A phenylalanine in a loop near the end of the target chain stands out at this site, where two helices of a 93-residue minibinder meet its ring. The target is a bacterial PLD phosphodiesterase domain-containing protein. Nothing was measured at the bench: all structures and effects on binding are a model's predictions.

Target: MYKPESLIIDNNKLRLFEELNNILKEQTSLDVASAYFNIRGFQLIKDSLSGAERFRLLIGTSPQIDEKKPDIFQPEELYKRKFREDLEEEDFEKDKKEAVVSLIELFKNPKWEIKLYDKGFLHGKAYIFDKLAIIGSSNFTYSGFTSNTELNAVLDEAYARYIKDEWFERFWKEARDFKSEGK

Starting binder: SEELEELKKLIILKFNELVKGDPDNKKKFEKKLDKILNEKDKSDEEQDKDQKDFVNEIKEHAKDLGNDGYVDFTANFLLLAIKLYKDLIKEES

This is the structural model for those sequences.
Amino acid sequence: MYKPESLIIDNNKLRLFEELNNILKEQTSLDVASAYFNIRGFQLIKDSLSGAERFRLLIGTSPQIDEKKPDIFQPEELYKRKFREDLEEEDFEKDKKEAVVSLIELFKNPKWEIKLYDKGFLHGKAYIFDKLAIIGSSNFTYSGFTSNTELNAVLDEAYARYIKDEWFERFWKEARDFKSEGK
Amino acid sequence: SEELEELKKLIILKFNELVKGDPDNKKKFEKKLDKILNEKDKSDEEQDKDQKDFVNEIKEHAKDLGNDGYVDFTANFLLLAIKLYKDLIKEES
């Protein structure tokens, strides 16, 4: 079975998206928890996800202003301005049609579920397969997958099962489905 | 195109989620959305501003109804979808 060459994935020696794509060649079920999400991150692994039997994405709804140390000196206008700039930085400079196709694929694939956890502050970041899990600092974003200085640990099957059953499922059952009209 | 139609469906889906608790303002926001999606004569910079202002207005209104975290994420998704829709229309024209 494929395993990363190191117990640490830091986007320096091992980049997270490359390791996820390698694992997805052999493991067909992926559960993800992340505080943030962007389409550019999804595009890095979507081809590998097309072969998966299940993909569940659990997103926290806490922008930077909702962190445990909120910037109480940051006016709301500066927050709105910063947030818009971050959104523009994640726009697709080279191939906007491919971005649209990716967005549509994300919403149309019945094997791919997206839920938002809005009942508390969910900041955990986990990539949970059946035979291993990766937990650490990387969000489901282009920069979290490729270039940010990150620290993620590779955990064995016993930890993967425990995290899925005792942590991930608890939030997933209370999260709100994002792909269908809100219930 | 098929991509334009599917993307427009996503835009309408998320728009309806943000306004569903406010029937009194829903018609106002529907007219604004239609105007934004069909705008042809304004510059790119003017349209970007209109799109951001529209989504910010809906976001602030929806926050008065609660669920701030959900609203923020959904509004950001809506803005992205609108921008992609307008860019794709330009490329196909």
């Amino acid at each position: 079975m494929y395993k990363p060459e190191s117990l640490i994935i830091d986007n320096n020696k091992l980049r997270l998206f490359e390791e996820l794509n390698n694992i997805l060649k052999e493991q067909t079920s992926l559960d993800v928890a992340s505080a943030y999400f962007n389409i550019r991150g999804f595009q890095l692994i979507k081809d590998s996800l097309s072969g998966a039997e299940r993909f569940r994405l659990l997103i926290g709804t806490s922008p930077q202003i909702d962190e445990k140390k909120p910037d109480i000196f940051q006016p709301e206008e500066l927050y709105k301005r910063k947030f818009r700039e971050d959104l523009e930085e994640e726009d697709f400079e080279k191939d906007k049609k491919e971005a649209v196709v990716s967005l549509i694929e994300l919403f149309k694939n019945p094997k791919w579920e997206i839920k938002l956890y809005d009942k508390g502050f969910l900041h955990g970041k986990a990539y949970i397969f059946d035979k291993l899990a990766i937990i650490g600092s990387s969000n489901f974003t282009y920069s979290g997958f490729t270039s940010n200085t990150e620290l993620n640990a590779v955990l064995d099957e016993a930890y993967a099962r425990y995290i899925k059953d005792e942590w991930f499922e608890r939030f997933w059952k209370e999260a709100r489905d994002f792909k269908s009209e809100g219930k | 195109s098929e991509e334009l139609e599917e993307l427009k469906k996503l835009i309408i889906l998320k728009f309806n989620e943000l306004v569903k608790g406010d029937p009194d303002n829903k018609k106002k926001f529907e007219k604004k959305l239609d105007k934004i999606l069909n705008e042809k004569d304004k510059s790119d910079e003017e349209q970007d501003k209109d799109q951001k202002d529209f989504v910010n207005e809906i976001k602030e209104h929806a926050k008065d109804l609660g669920n701030d975290g959900y609203v923020d994420f959904t509004a950001n998704f809506l803005l992205l979808a609108i921008k992609l829709y307008k860019d794709l229309i330009k490329e196909e024209s």

That residue, target Phe178, lies beside a target helix bearing the nonpolar Val100, Leu103, Ile104 and Phe107. Binder helices 1 and 4 cover this surface. Every change is made in the binder, and each mutant is built on and compared with the running best, initially the starting design.

## Mutant 1

What does Asp68Thr do in helix 4?

Result: Predicted binding is about the same, so the starting design stays. Aspartate has no stable partner, while threonine reaches target Gln64 and Glu76 without evident benefit.

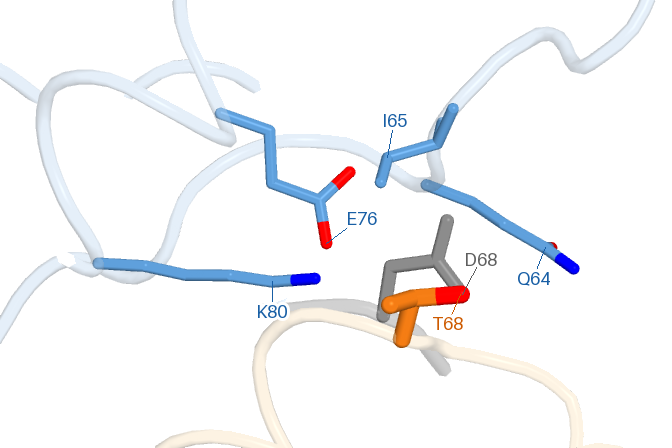
Asp68Thr, with the old side chain gray, the new one orange, and target Gln64 and Glu76 blue. These views use one predicted model apiece and draw its polar contacts as dashes; the text follows the consensus of the predictions, so the two can differ.

## Mutant 2

How does Asp72Phe, in helix 4, fare?

Result: The model sees little difference, and the change is dropped. Aspartate only grazes target Phe83. The ring lies against both Phe83 and target Lys80, but this extra contact appears to add little.

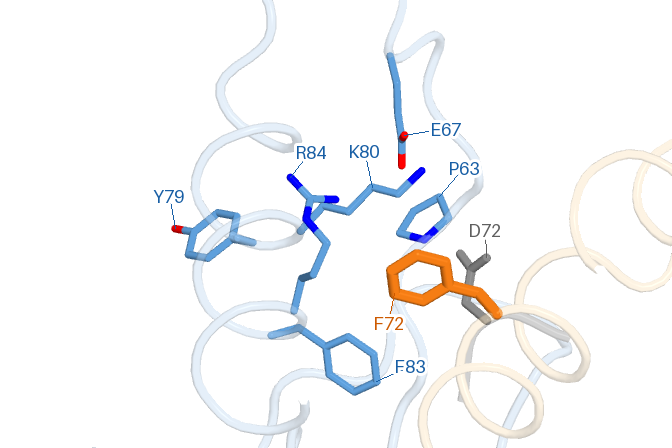
Asp72Phe beside target Lys80 and Phe83.

## Mutant 3

What follows from Lys14Leu in helix 1?

Result: The mutant is predicted to bind far more weakly and is discarded. Lysine lies against target Phe107 and Phe178 and hydrogen-bonds to the Phe178 backbone. Leucine keeps only nonpolar contact with Phe178, and the binder shifts. Its side chain cannot donate a hydrogen bond, a likely reason for the loss.

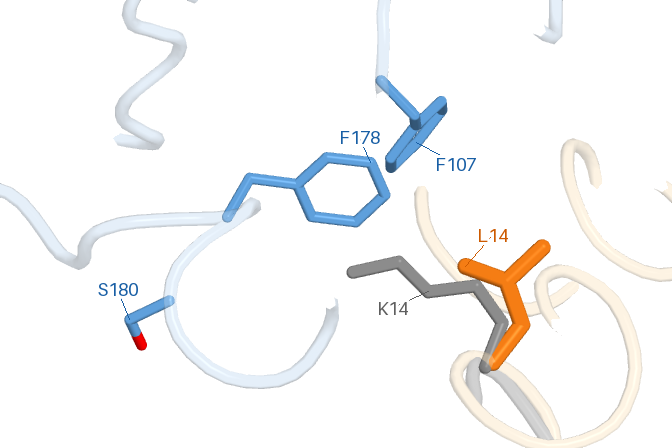
Lys14Leu with target Phe107 and Phe178.

## Mutant 4

What if Lys14Arg and Glu17Phe in helix 1 join Lys52Ile and Glu60Trp in helix 3?

Result: Binding is less likely, by the model, and none is kept. Arginine preserves lysine's contacts and adds target Glu181, which position 17 still touches. Trp60 reaches target Lys68, while Ile52 finds no lasting partner. The binder moves, and no single change can be blamed.

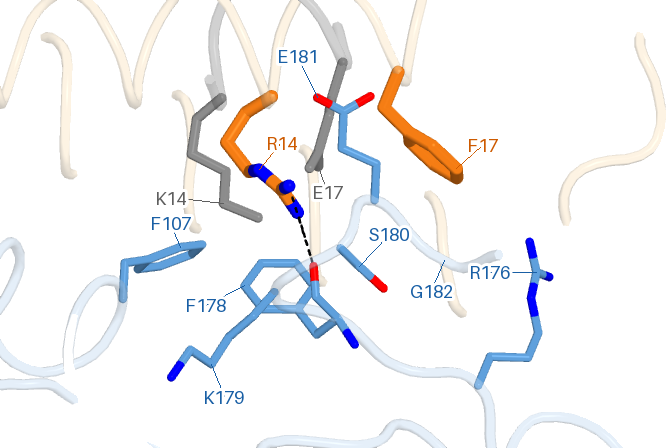
Lys14Arg and Glu17Phe near target Phe107, Phe178 and Glu181.

## Mutant 5

How do Leu13Val and Lys14Arg (helix 1), Lys59Val (helix 3) and Leu80Asn (helix 4) act together?

Result: Predicted binding is much weaker, so the set is dropped. Arg14 retains the backbone hydrogen bond, and Val59 gains target Arg84. However, Val13 nearly loses target Glu181, and Asn80 only skims target Phe92, where leucine rested. Losing the leucines' packing may contribute, though neither change is isolated.

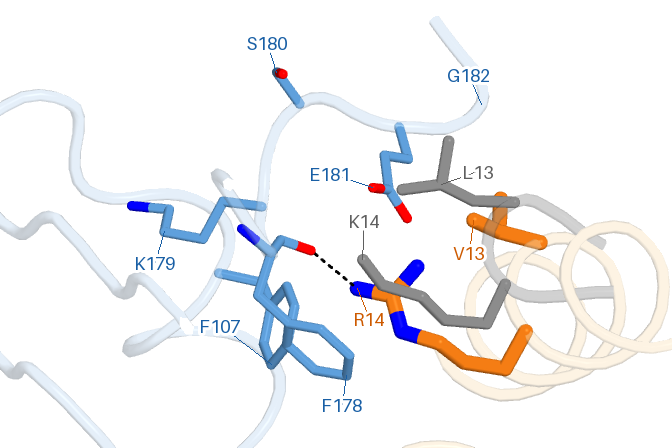
Lys14Arg and Leu13Val near target Phe107, Phe178 and Glu181.

## Mutant 6

Does Lys83Arg in helix 4 alter binding?

Result: The prediction hardly moves, and lysine stays. It has no steady partner, and arginine, carrying the same charge, merely brushes target Glu88.

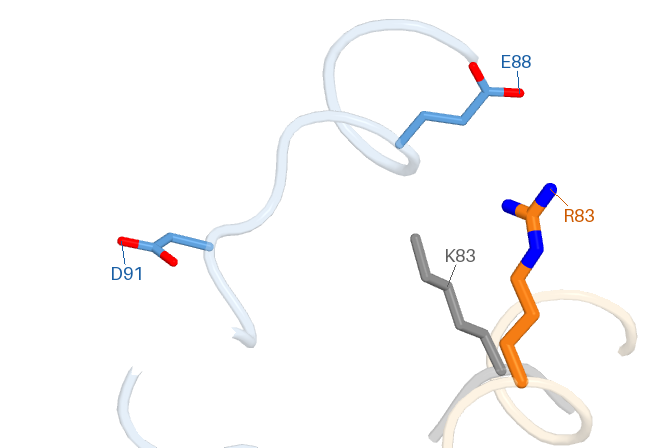
Lys83Arg with target Glu88 and Asp91.

## Mutant 7

What does Leu10Trp do in helix 1?

Result: This mutant is predicted to bind more weakly and is set aside. Tryptophan keeps leucine's contact with target Phe107 and adds Lys179, but the binder repositions, suggesting that the ring is too bulky here.

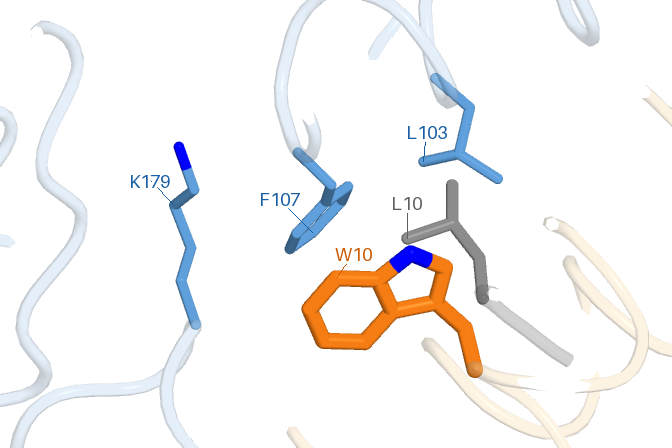
Leu10Trp among target Leu103, Phe107 and Lys179.

## Mutant 8

What comes of Asp72Tyr in helix 4?

Result: Modelled binding is essentially unchanged, and aspartate stays. Tyrosine turns a glancing contact into packing against target Phe83 and Gln64. As with phenylalanine, covering this patch brings no clear gain.

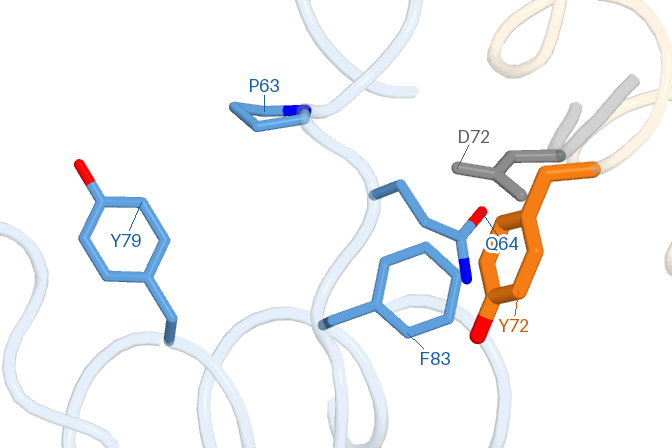
Asp72Tyr beside target Gln64 and Phe83.

## Mutant 9

How does Glu17Asn, in helix 1, compare?

Result: It is about as likely to bind, by the model, and is not adopted. Both side chains touch target Glu181, so removing a negative charge might seem useful. Yet the binder shifts, its Asn67 gaining a hydrogen bond to target Asp118 as its Leu84 leaves target Phe92. These effects may cancel.

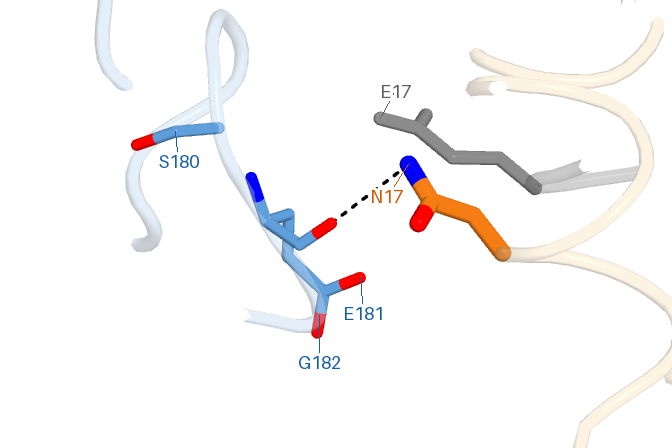
Glu17Asn with target Ser180, Glu181 and Gly182.

## Mutant 10

What happens when helix 4 takes Tyr70Leu, Leu80Ala, Lys83Arg and Leu88Ile?

Result: Weaker binding is predicted, and the starting design stays. Leu70 keeps target Leu116 and Arg176, Ala80 trades target Phe92 for Phe83, and Ile88 trades target Lys97 for Lys96. Arg83 comes close to target Arg84. That repulsion or the smaller side chain at position 80 could contribute, but the effects cannot be separated.

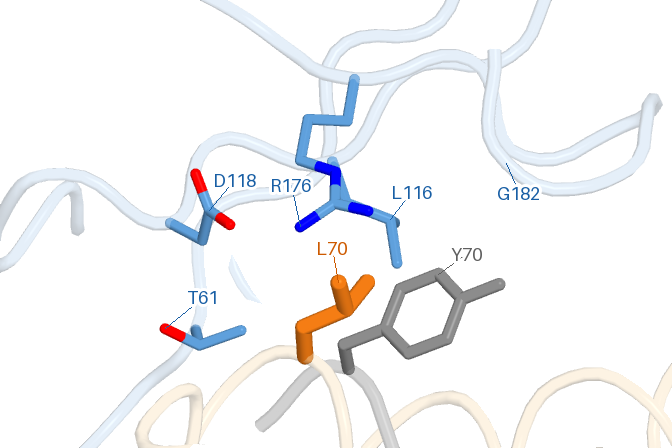
Tyr70Leu beside target Leu116 and Arg176.

## Mutant 11

What follows from Leu10Ile in helix 1?

Result: The mutant is predicted to bind more tightly and becomes the running best. Leucine rests on target Phe107, whereas isoleucine also meets Leu103 and Ile104. Branching nearer the backbone probably fits this nonpolar helix face better, without tryptophan's bulk.

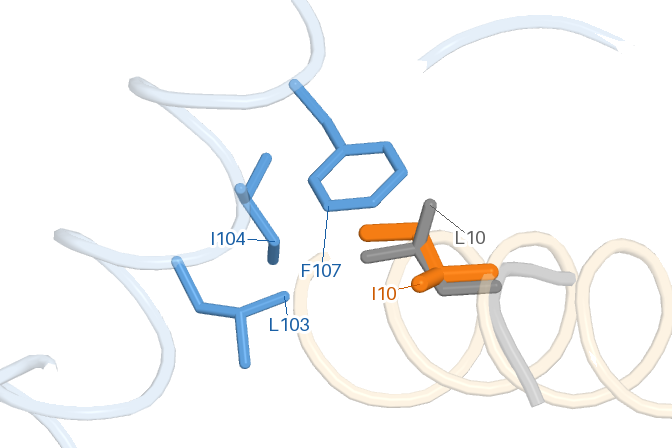
Leu10Ile among target Leu103, Ile104 and Phe107.

## Mutant 12

With Ile10 in place, what does Lys14Ala do in helix 1?

Result: Binding is far less likely, by the model, so lysine stays. Alanine loses target Phe107 and Phe178, including the backbone hydrogen bond, and a new salt bridge from binder Glu17 to target Arg176 does not compensate. Together with Lys14Leu, this suggests a need for both reach and a hydrogen-bond donor.

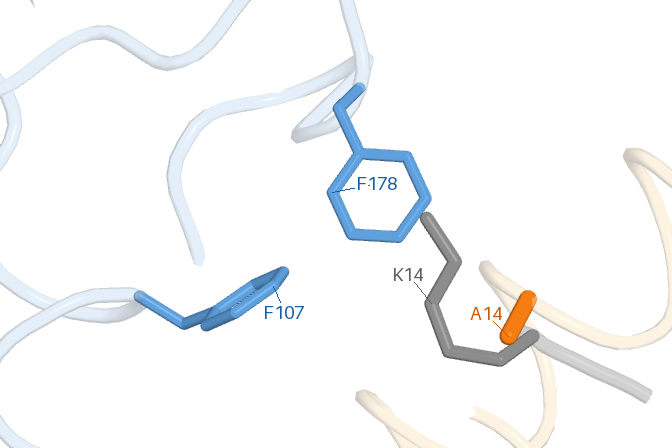
Lys14Ala with target Phe107 and Phe178.

## Mutant 13

How does Leu84Gln, in helix 4, fare?

Result: It is predicted to bind more weakly and is dropped. Glutamine keeps target Val100 but loses Phe92, and binder Lys14 slips off target Phe107. A polar amide probably suits this greasy patch less well than leucine.

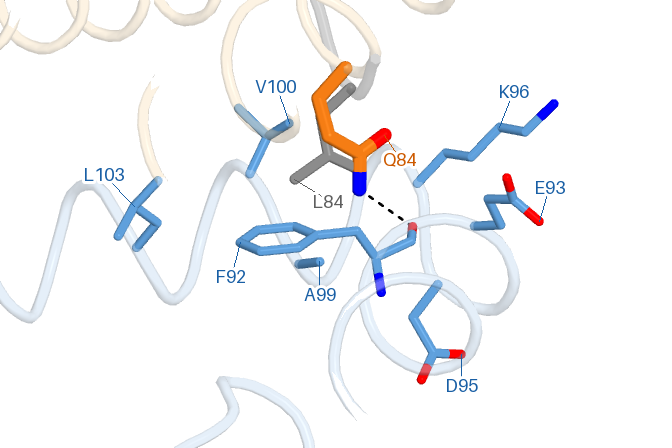
Leu84Gln near target Phe92 and Val100.

## Mutant 14

What if Glu17Asp in helix 1 joins Asp68Thr, Phe77Ile and Ile89Ala in helix 4?

Result: Tighter binding is predicted, and all four changes enter the running best. Asp17 lets go of target Glu181 but keeps the hydrogen bond to the Gly182 backbone that glutamate makes in the previous running best. Ile77 holds target Phe107 and Phe178 while giving up Leu103. Position 68 touches target Gln64 before and after, and position 89 has no steady partner.

Elsewhere, helix 1 gains contacts with target Val100, Ile104 and Lys108 as helix 4 sheds some. Helix 1 may be better seated, but no single change earns the credit.

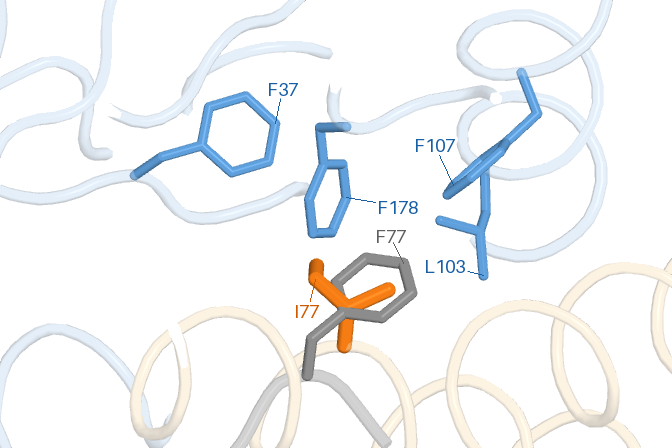
Phe77Ile among target Leu103, Phe107 and Phe178.

## Mutant 15

What comes of Tyr70Gly in helix 4?

Result: Predicted binding stays about level, and the running best keeps tyrosine. Its ring lies against target Leu116 and Arg176, while glycine scarcely reaches Leu116. That packing appears dispensable.

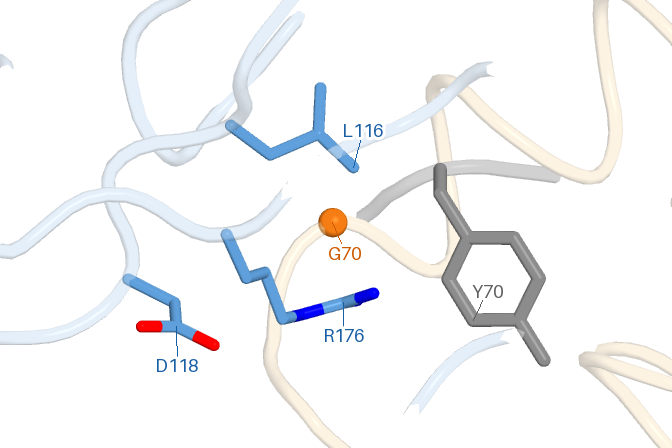
Tyr70Gly beside target Leu116 and Arg176.

## Mutant 16

How do Glu3Leu, Glu6Ser and Lys20Arg in helix 1 combine with Ala81Leu in helix 4?

Result: The mutant is predicted to bind far more weakly and is discarded. Leu3 adds target Lys97 and Val101, and Leu81 presses closer to target Leu103. However, Ser6 loses the salt bridge to target Lys108, and Arg20 approaches the like-charged target Arg176. The binder shifts, pulling Ile10 off target Leu103 and Lys14 off target Phe107. Poorer charge pairing and displacement may both contribute.

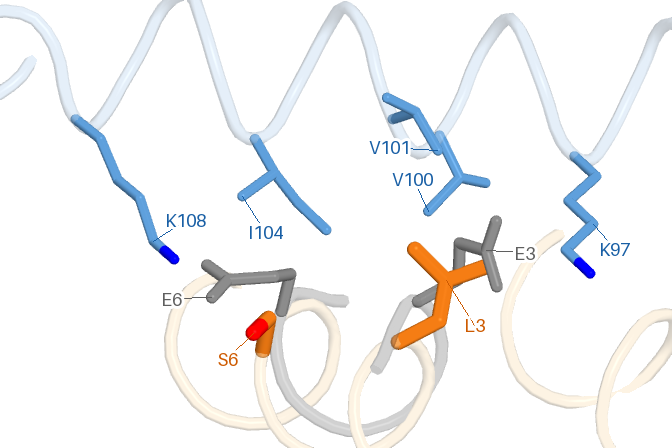
Glu3Leu and Glu6Ser near target Val100, Ile104 and Lys108, with the old binder laid onto the new pose.

## Mutant 17

What do Glu6Asn, Leu13Phe and Lys20Arg in helix 1 do alongside Leu80Asn in helix 4?

Result: The model finds binding less likely, and none is kept. Phe13 adds target Lys179 and Ser180, while Asn80 exchanges target Leu103 for Phe92 and a hydrogen bond to Glu90. Again the salt bridge to target Lys108 disappears and Arg20 nears target Arg176, so charge may matter, though it is not tested alone.

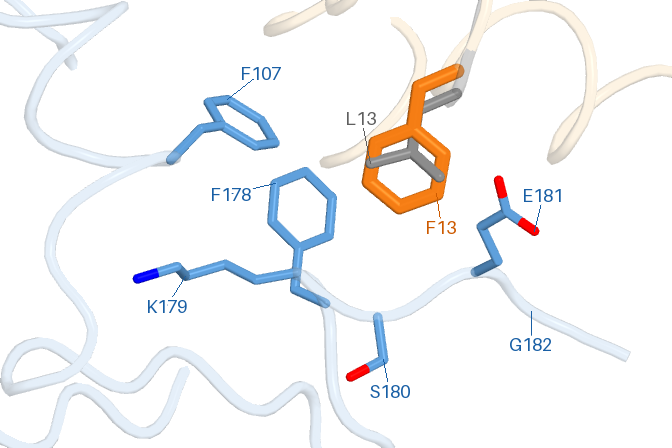
Leu13Phe with target Phe107, Lys179, Ser180 and Glu181.

## Mutant 18

What if Leu7Ile and Lys14Ile in helix 1 accompany Phe73Tyr and Asp87Ser in helix 4?

Result: Binding is far less likely, by the model, and the set is dropped. The binder cannot be placed reliably, so its new contacts are unknown. In the running best, Leu7 meets target Val100 and Ile104, Phe73 fills a nonpolar pocket, and Asp87 pairs with target Lys96. Ile14 lacks lysine's donor, which fits earlier losses, but any of the changes could contribute.

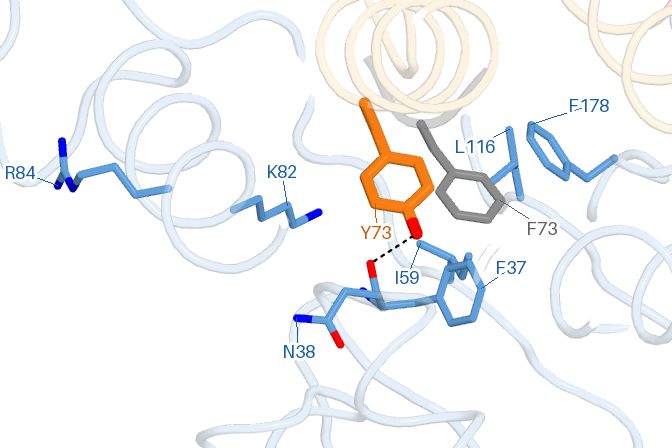
Phe73Tyr with target Phe37, Ile59, Leu116 and Phe178.

## What this target wants

The overall best is mutant 14, carrying Leu10Ile, Glu17Asp, Asp68Thr, Phe77Ile and Ile89Ala. It is predicted to bind more tightly than the start, with a confidently modelled interface.

Final binder: SEELEELKKIIILKFNDLVKGDPDNKKKFEKKLDKILNEKDKSDEEQDKDQKDFVNEIKEHAKDLGNTGYVDFTANILLLAIKLYKDLAKEES

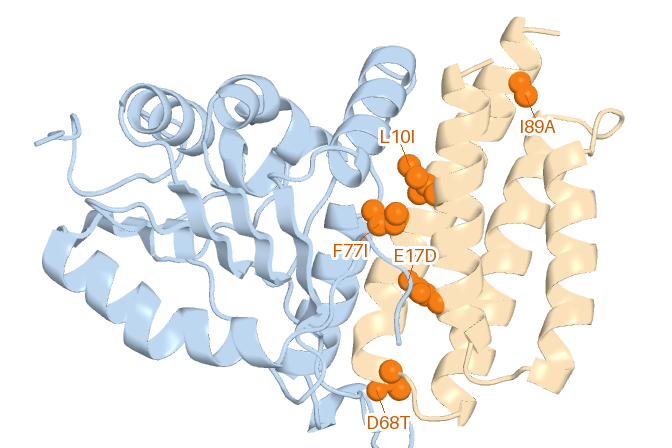
The final complex, with the target pale blue, the binder pale orange and the changed side chains as orange spheres.

The predictions most clearly favor lysine at binder position 14, lying along target Phe107 and Phe178 and bonding to the latter's backbone. They also favor medium-sized nonpolar side chains against the target helix, with isoleucine at 10 and leucine at 84.

Other features of the best design are not tested singly. Binder Phe73 sits among target Phe37, Ile59, Leu116 and Phe178, and binder Leu7, Ile77 and Leu80 extend the nonpolar face. At its edges, binder Glu6 and Asp87 pair with target Lys108 and Lys96, respectively. Binder positions 17, 68, 70, 72 and 83 tolerate the single changes tried.

The predictions argue against a short or purely nonpolar side chain at 14, a bulky ring at 10 and a polar amide at 84. More tentatively, they favor keeping Glu6 and Leu80, and keeping positive charges away from target Arg84 and Arg176.